# Reading side-chain changes in a nanobody against a SnoaL-like protein

Target, a SnoaL-like domain-containing protein from Actinomycetes: MALRAYMAGMDSRYPERTLDLLEPDFRFLIALPGREVTGKSREDFAAYIAGRNPVDRAHEILRHSRDGDVETVYGVVTEGGRYTGSFLSAAVISPGGLLARYQSFFTTSFELVDWARPDDRSRV

Starting binder, a 116-residue nanobody: QLQLVESGGGLVQAGGSMRLSCAASGSISEYFMGWHRQAPGKQRELVAAIYKDIAVYDDSVKGRFTISRDNTKNTVYLQMNSLKVEDTAVYYCARIRSSRGDKSYWGQGTQVTVSS

This is the structural model for those sequences.
Amino acid sequence: MALRAYMAGMDSRYPERTLDLLEPDFRFLIALPGREVTGKSREDFAAYIAGRNPVDRAHEILRHSRDGDVETVYGVVTEGGRYTGSFLSAAVISPGGLLARYQSFFTTSFELVDWARPDDRSRV
Amino acid sequence: QLQLVESGGGLVQAGGSMRLSCAASGSISEYFMGWHRQAPGKQRELVAAIYKDIAVYDDSVKGRFTISRDNTKNTVYLQMNSLKVEDTAVYYCARIRSSRGDKSYWGQGTQVTVSS
């Protein structure tokens, strides 16, 4: 699943390697509380990566689906193991298996599904 | 343990050119490498970064500076053209830390002074 590889790359020690998963003319929107980050190339996404704060962030995928060339995921985000919010992401996957277009939405104020119940003891 | 050593700095007249080099003690081909600068009384700021053939520039240097790399020599370059007095700073080569658990790698810096 291309979105799982994307999320794992962005959460890794070297998120710049995620650039290898993107088409050269990759278009994206990342909606965050109070702002949007957009771009139309791998270079624009590289600038986004270079400007990120280096935090211990993890995307935990709770639901995933694929319909043709479109992958969709819903999940939660932790920083340093602490819950920070929920996200919804979708991507168009090219015939070569790369991400061609990507959009995501992150919020601190809404949970679509119960995420804390599978392993409640690890949540503090 | 990665070590980075900058060279090529010095004094140059405004409008001139200069090329900085950063020699790495190990492979850099799989990392986001960059140049930062720090002017007196200011915070260190990113100037340019490169991952493979993908380069990123601060708006203040776009069109004037070019970052490049030679992986066979484990070296990163910064070509600086049309230099301005405001480009005066200590320039640092770095492996850009992209996650909290990663170790920062910095050179000791090279002075670039642009005279009017």

The site combined helices and loops. Binder Phe32 lay against target Glu16, Ala46, Ile49 and Ala50. In the binder's CDR2 loop, Tyr51 and Lys52 met target Asp20, while CDR3 reached target Arg13, Pro15, Glu16 and Val55. Numbering is sequential along each chain and follows no antibody scheme.

All structures here were computed, and every binding outcome is a prediction drawn from them, not a measurement. Each design was built on and compared with the reference, the best design up to that point.

## Design 1

The p.Tyr51His and p.Ser99Trp variant was predicted to bind far less strongly than the starting nanobody. Binder Tyr51 had rested against target Glu16, Arg17, Leu19 and Asp20, hydrogen-bonding to the last, while binder Ser99 bonded to the target's Arg13 backbone. Histidine has a shorter reach than tyrosine, and tryptophan is much bulkier than serine. The variant could not be placed reliably, so either might have been responsible.

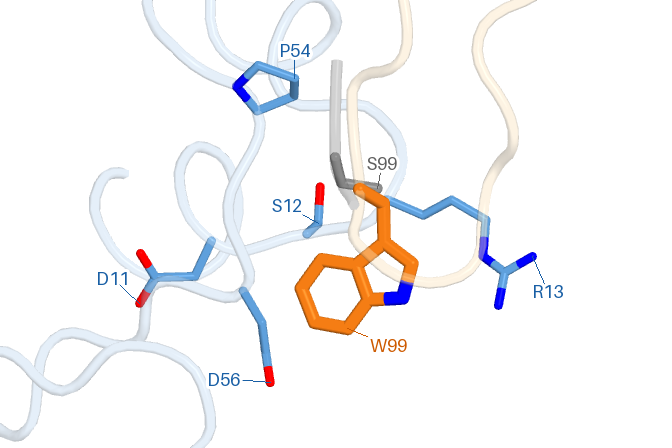
Position 99 in p.Ser99Trp, with the old side chain gray, the new one orange, and target residues including Ser12 and Arg13 blue. Dashes in these pictures mark polar contacts in a single prediction; only those that persist from model to model count as bonds in the text.

## Design 2

The p.Phe32Tyr and p.Ser98Lys substitutions sharply reduced predicted affinity. No dependable complex emerged, leaving only the old contacts as clues. Tyrosine would bring a hydroxyl toward the nonpolar target residues Ala46, Ile49 and Ala50. Lysine might not fit where the binder's small Ser98 had touched target Pro15 and hydrogen-bonded to Glu16.

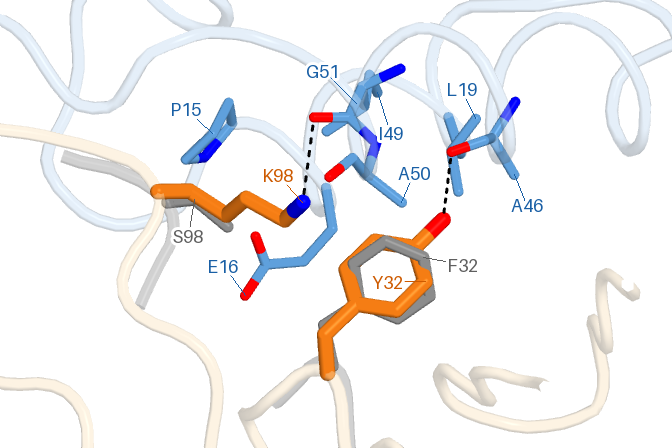
The p.Phe32Tyr and p.Ser98Lys changes near target Pro15, Glu16, Ile49 and Ala50.

## Design 3

Our model estimated that p.Phe32Met with p.Asp102Ala greatly boosted binding, making this the new reference. Binder Met32 kept the backbone hydrogen bond to target Glu16 and contact with Glu16 and Ala50, but lost Ala46 and Ile49. Binder Ala102 traded a salt bridge with target Arg13 for packing against Tyr14, and the binder's Gly101 backbone gained a hydrogen bond to Arg13. A better-seated CDR3 may have outweighed the lost charge pair, although neither change was tested alone.

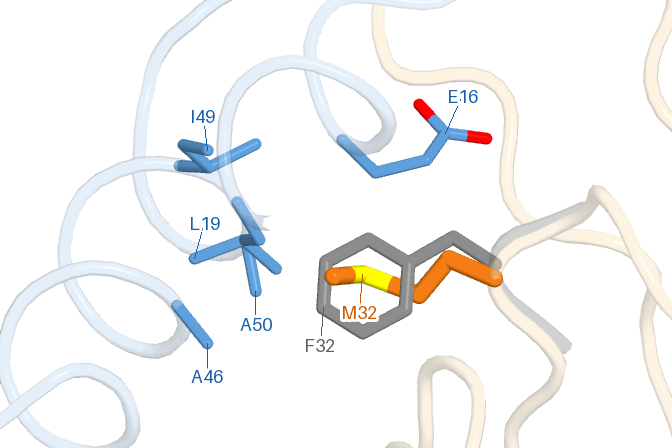
The p.Phe32Met change beside target Glu16, Ala46, Ile49 and Ala50.

## Design 4

Think of p.Tyr51Ala with p.Ser98Thr as a predicted downgrade to binding. Binder Ala51 reached only target Glu16, giving up Arg17, Leu19 and Asp20, and binder Val56 lost target Glu43. Binder Thr98 kept the hydrogen bond to Glu16 and, along with Met32, picked up target Ile49. That extra packing apparently could not replace the aromatic ring and its hydroxyl.

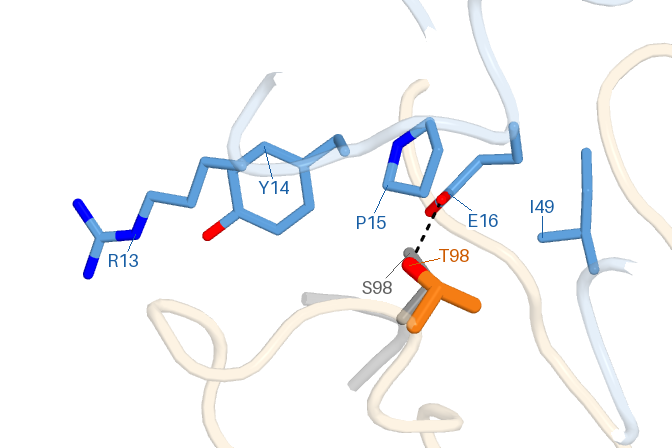
The p.Ser98Thr change beside target Pro15, Glu16 and Ile49.

## Design 5

The p.Val56Ile and p.Gly101Lys variant showed better modelled binding and became the reference. Binder Ile56 covered target Glu43, Ala46 and Ala47, just as valine had. Binder Lys101 kept its backbone bond to target Arg13, while its side chain lay along that residue and hydrogen-bonded to the backbone of target Asp11. These additions make lysine the likelier contributor, though the pair was not separated.

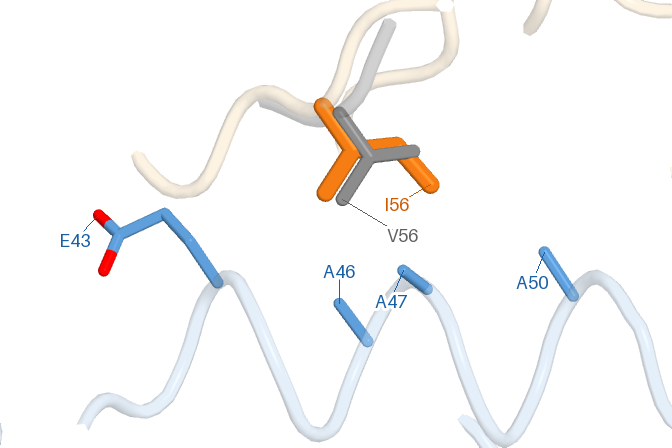
The p.Val56Ile change facing target Glu43, Ala46 and Ala47.

## Design 6

The p.Tyr51Arg and p.Asp53Tyr variant was expected to bind much less strongly. Binder Arg51 formed a salt bridge with target Asp20, but lost Leu19 and sat close to the positive Arg17, where repulsion may have offset the gain. Binder Asp53 had only grazed target Arg42, and tyrosine found no lasting partner. The backbone hydrogen bond from binder Glu30 to target Arg17 also disappeared.

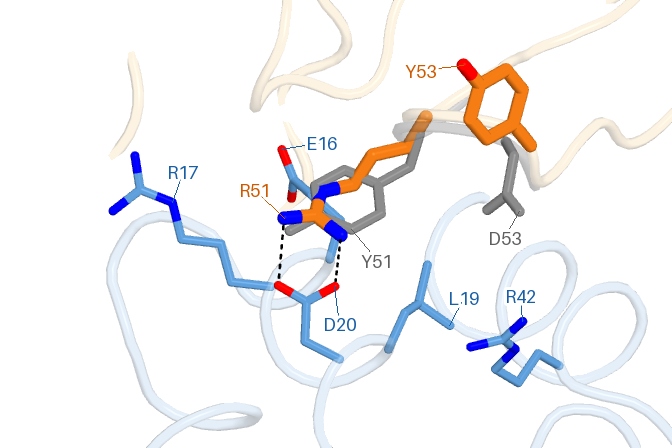
The p.Tyr51Arg and p.Asp53Tyr changes with target Arg17, Asp20 and Arg42.

## Design 7

The p.Tyr51Asn and p.Ser99Ile substitutions greatly reduced computed affinity, and no trustworthy arrangement was found. Asparagine was probably too small to span the target surface from Glu16 to Asp20 as binder Tyr51 had. Isoleucine put a branched, nonpolar group where binder Ser99 had hydrogen-bonded to the target's Arg13 backbone.

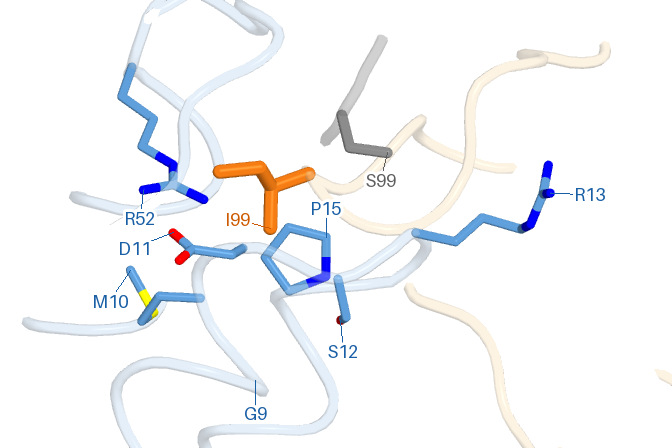
The p.Ser99Ile change, overlaid on the reference pose, near target Asp11, Ser12, Arg13 and Pro15.

## Design 8

Our model estimated that p.Ile56Ala with p.Ser98Ala boosted binding, and both were carried forward. Binder Ala56 kept target Ala46 and Ala47 but released Glu43, while binder Ala98 stayed against target Pro15. Elsewhere, binder Met32 gained target Ala46 and Ala50, and the binder's framework Leu46 also reached Ala50. Smaller side chains may have let the surfaces settle closer, even though binder Ser99 lost its bond to the target's Arg13 backbone.

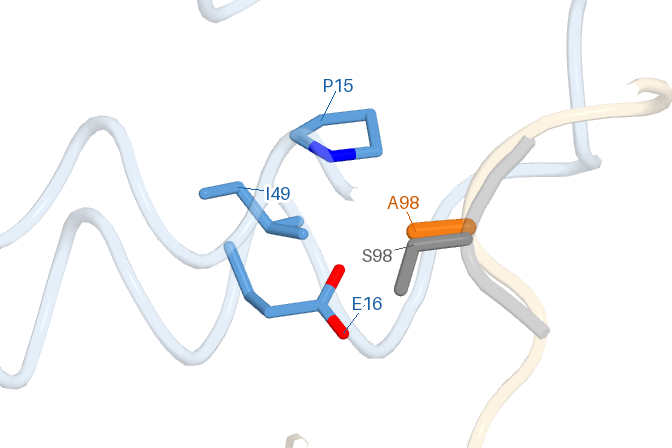
The p.Ser98Ala change beside target Pro15, Glu16 and Ile49.

## Design 9

Together, p.Ala98Trp and p.Arg100Trp amounted to a predicted downgrade. Binder Trp98 kept target Pro15 and reached Ala50, but binder Met32, Leu46 and Ile96 all lost that alanine, suggesting that the large ring displaced them. Binder Trp100 hydrogen-bonded to target Asp56 while giving up arginine's bonds to the Pro54 and Val55 backbone. A new contact can come at the expense of established ones.

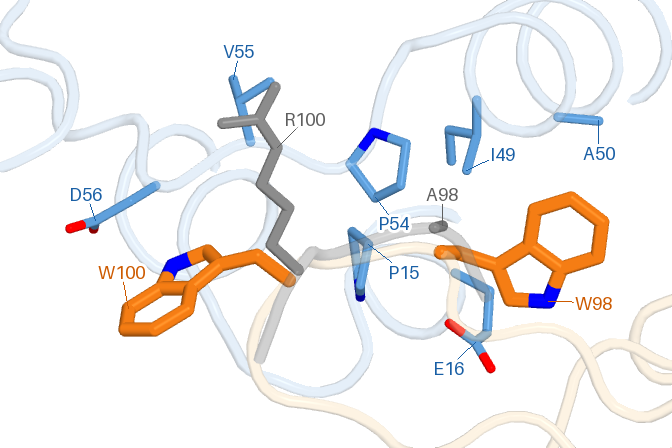
The p.Ala98Trp and p.Arg100Trp changes with target Pro15, Ala50, Pro54, Val55 and Asp56.

## Design 10

The p.Ala98Ser and p.Ala102Gly variant showed poorer predicted binding. Binder Ser98 hydrogen-bonded to target Glu16, binder Ser99 regained the target's Arg13 backbone, and binder Met32 touched target Ile49. However, binder Gly102 lost alanine's contact with target Tyr14 and merely brushed Arg13. The missing methyl group and glycine's flexibility may have cost more than the added bonds supplied.

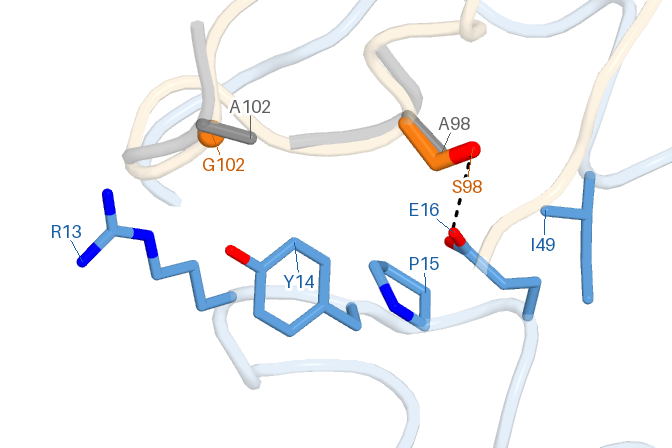
The p.Ala98Ser and p.Ala102Gly changes along target Arg13, Tyr14, Pro15 and Glu16.

## Design 11

The p.Tyr51Phe and p.Ala102Leu variant was predicted to bind far less strongly. Without the hydroxyl, binder Phe51 kept target Glu16, Arg17 and Leu19 but lost Asp20. Binder Leu102 touched target Arg13 as well as Tyr14. Farther away, binder Glu30 lost its bond to target Arg17, and binder Arg100 lost its backbone bond to target Val55 and its contact with Asp56. Since the design containing Ala51 had suffered less, the missing hydroxyl may be only part of the explanation.

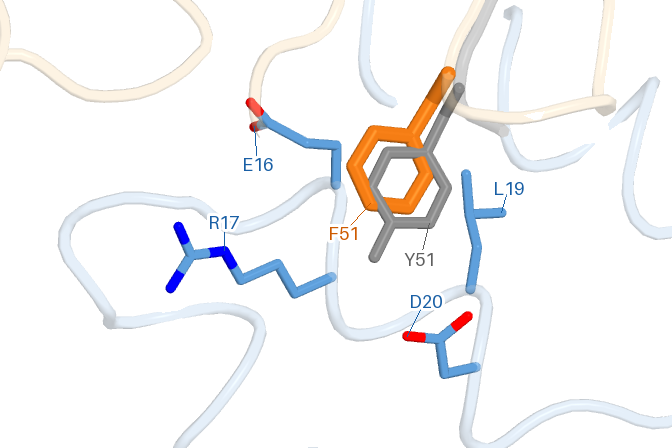
The p.Tyr51Phe change against target Glu16, Arg17, Leu19 and Asp20.

## Design 12

The p.Arg95Trp and p.Arg100Asn substitutions severely reduced modelled affinity. Binder Arg95 had scarcely reached target Tyr14, and tryptophan made no stable contact. Binder Asn100 stayed against target Val55 and Asp56 but lost the hydrogen bonds to the Pro54 and Val55 backbone, plausibly loosening CDR3. Binder Lys101 gained a salt bridge with target Asp56, while binder Glu30 lost its bond to target Arg17.

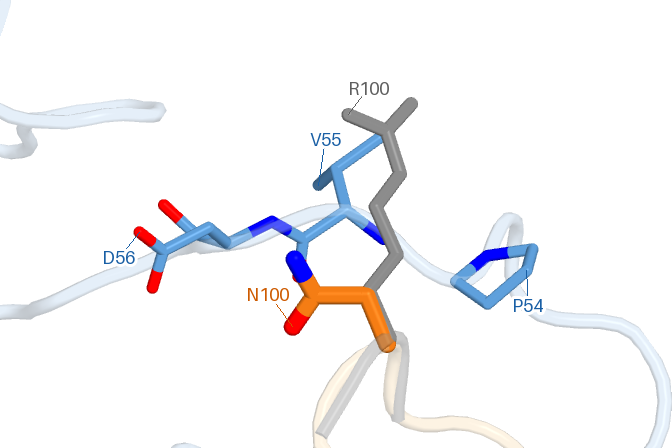
The p.Arg100Asn change beside target Pro54, Val55 and Asp56.

## Design 13

Our model estimated that p.Ala55Asn with p.Arg97Phe greatly diminished binding. Binder position 55 only skimmed target Glu43 before and after, and binder Phe97 retained little of arginine's contact with target Pro54. These small differences hardly explain the result. A wider shift seems possible, because binder Glu30 and Arg100 lost their backbone bonds to target Arg17 and Val55, respectively, and binder Ala98 left target Pro15.

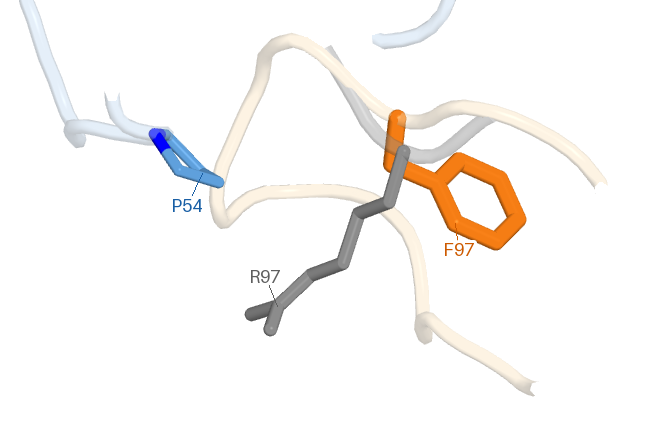
The p.Arg97Phe change next to target Pro54.

## Design 14

Think of p.Tyr31Trp with p.Ser99Arg as a large downgrade to predicted binding. Binder Trp31 still rested on target Tyr14. Binder Arg99 exchanged serine's bond to the target's Ser12 backbone for one to the Asp11 backbone and added a salt bridge with Asp56. Its length may have disturbed neighbouring binder Arg100, which stopped packing against target Pro54 and moved its backbone bond from Val55 to Pro54. Binder Glu30 again lost target Arg17.

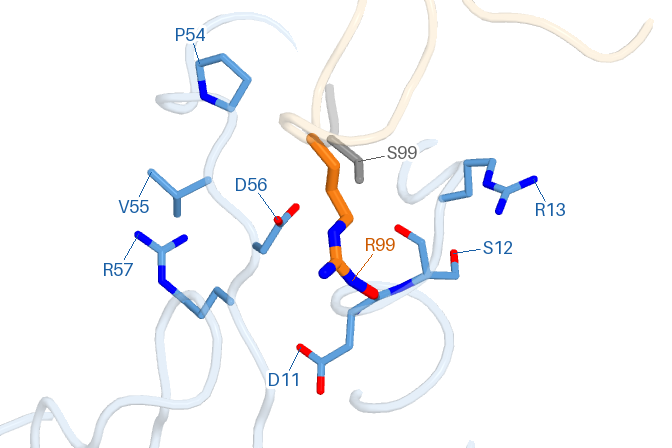
The p.Ser99Arg change among target Asp11, Ser12, Arg13 and Asp56.

## Design 15

The p.Tyr51Asp and p.Ala98Tyr variant showed much poorer computed binding. Its position on the target was uncertain, so any explanation is tentative. Aspartate would replace the binder's Tyr51 ring with a negative charge near the acidic target residues Glu16 and Asp20. Tyrosine might crowd the spot where binder Ala98 had met target Pro15.

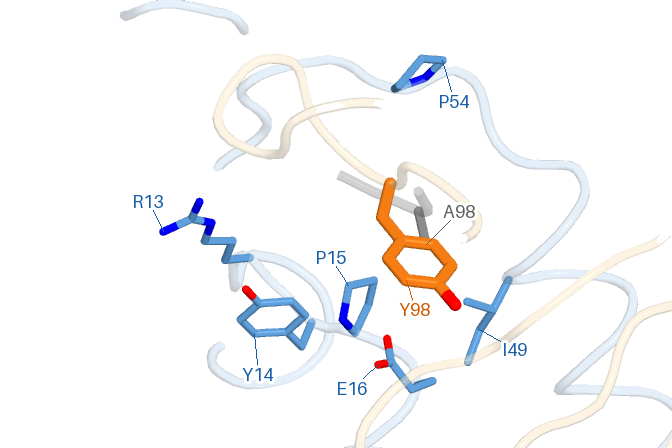
The p.Ala98Tyr change near target Pro15, Glu16 and Ile49.

## Design 16

The p.Ala98Leu and p.Lys101Arg variant was expected to bind about as strongly as the reference, which stayed in place. Binder Leu98 extended from target Pro15 to Glu16 and Ile49, and binder Arg101 preserved lysine's bonds to target Asp11 and Arg13. Meanwhile, binder Ile96 and Arg97 lost target Ala50 and Pro54, respectively, and binder Ser99 switched its bond from the target's Ser12 backbone to that of Arg13. Gains and losses appeared to cancel.

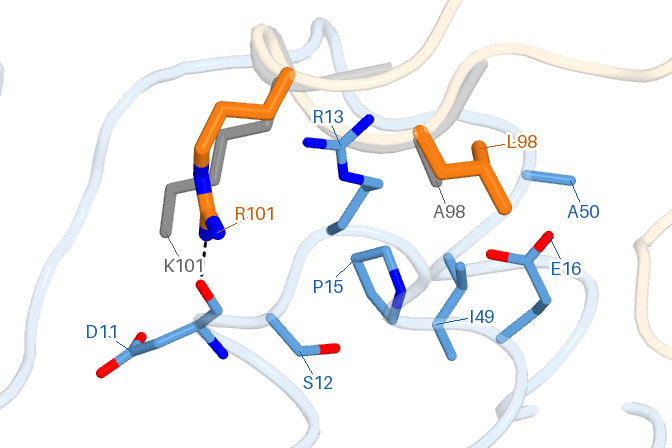
The p.Ala98Leu and p.Lys101Arg changes with target Asp11, Arg13, Pro15 and Ile49.

## Design 17

The p.Tyr31Ile and p.Arg95Leu substitutions were roughly neutral for predicted affinity and were not kept. Binder Ile31 leaned on target Tyr14 as tyrosine had, suggesting that this contact did not require an aromatic ring. Binder Leu95 gave up only arginine's glancing touch on the same residue.

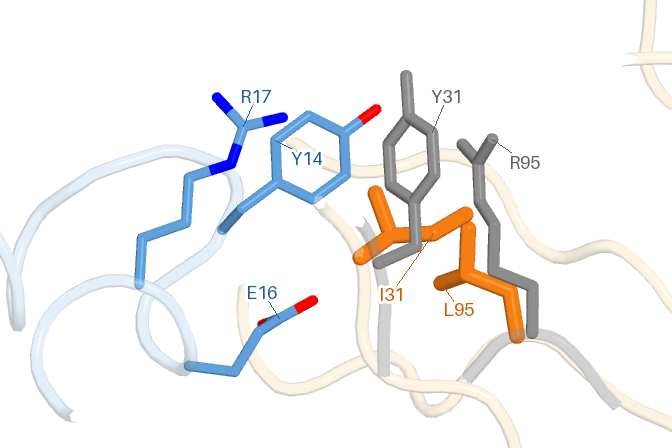
The p.Tyr31Ile and p.Arg95Leu changes near target Tyr14, Glu16 and Arg17.

## Design 18

Our model estimated that p.Lys52Ser with p.Ile96Tyr sharply diminished binding. Without a reliable complex, the cause remained open. Serine could not reproduce the salt bridge from binder Lys52 to target Asp20, and tyrosine may have been too large where binder Ile96 had met target Ala50.

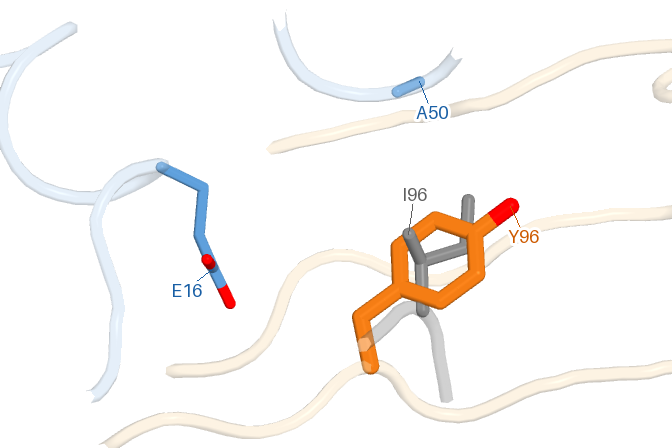
The p.Ile96Tyr change, overlaid on the reference pose, with target Glu16 and Ala50.

## What this target wants from a binder

Design 8 was the best overall, with a confidently modelled interface and far better predicted binding than the start. Relative to that starting sequence, it carried p.Phe32Met, p.Val56Ala, p.Ser98Ala, p.Gly101Lys and p.Asp102Ala.

Final sequence: QLQLVESGGGLVQAGGSMRLSCAASGSISEYMMGWHRQAPGKQRELVAAIYKDIAAYDDSVKGRFTISRDNTKNTVYLQMNSLKVEDTAVYYCARIRASRKAKSYWGQGTQVTVSS

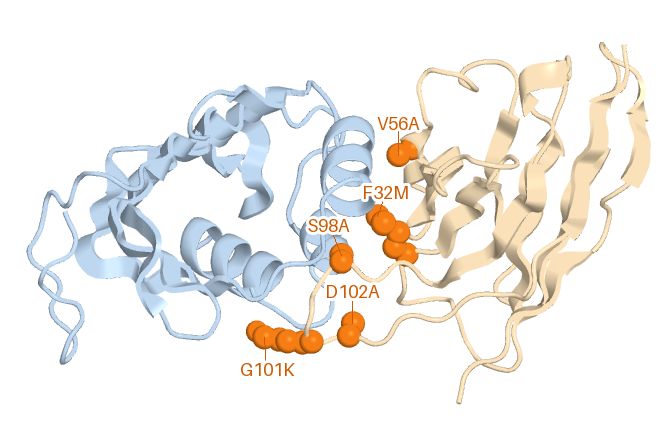
The final complex, with the target pale blue, the binder pale orange and side chains that differ from the start as orange spheres.

Because changes came in pairs, preferences at single positions remain inferences. The predictions favored a CDR2 anchor of Tyr51 and Lys52. Tyrosine's ring covered target Glu16, Arg17 and Leu19, while its hydroxyl and the lysine's charge engaged Asp20. Every design that replaced either residue fared worse.

Around target Ala46, Ala47 and Ala50, the predictions favored modest nonpolar side chains, supplied by binder Met32, Leu46, Ala56 and Ile96. Binder Ala98 and Ala102 suited target Pro15 and Tyr14, respectively, and leucine at 98 and isoleucine at 31 appeared tolerable. For the target's loop backbones, the favored partners were hydrogen-bond donors: a small serine at binder position 99, arginine at 100, and lysine or arginine at 101.

The predictions argued against aromatic bulk at binder positions 95 through 100, and against giving up established packing and backbone bonds for a new salt bridge. They also favored preserving the backbone bond from binder Glu30 to target Arg17, whose loss repeatedly accompanied large drops in predicted binding.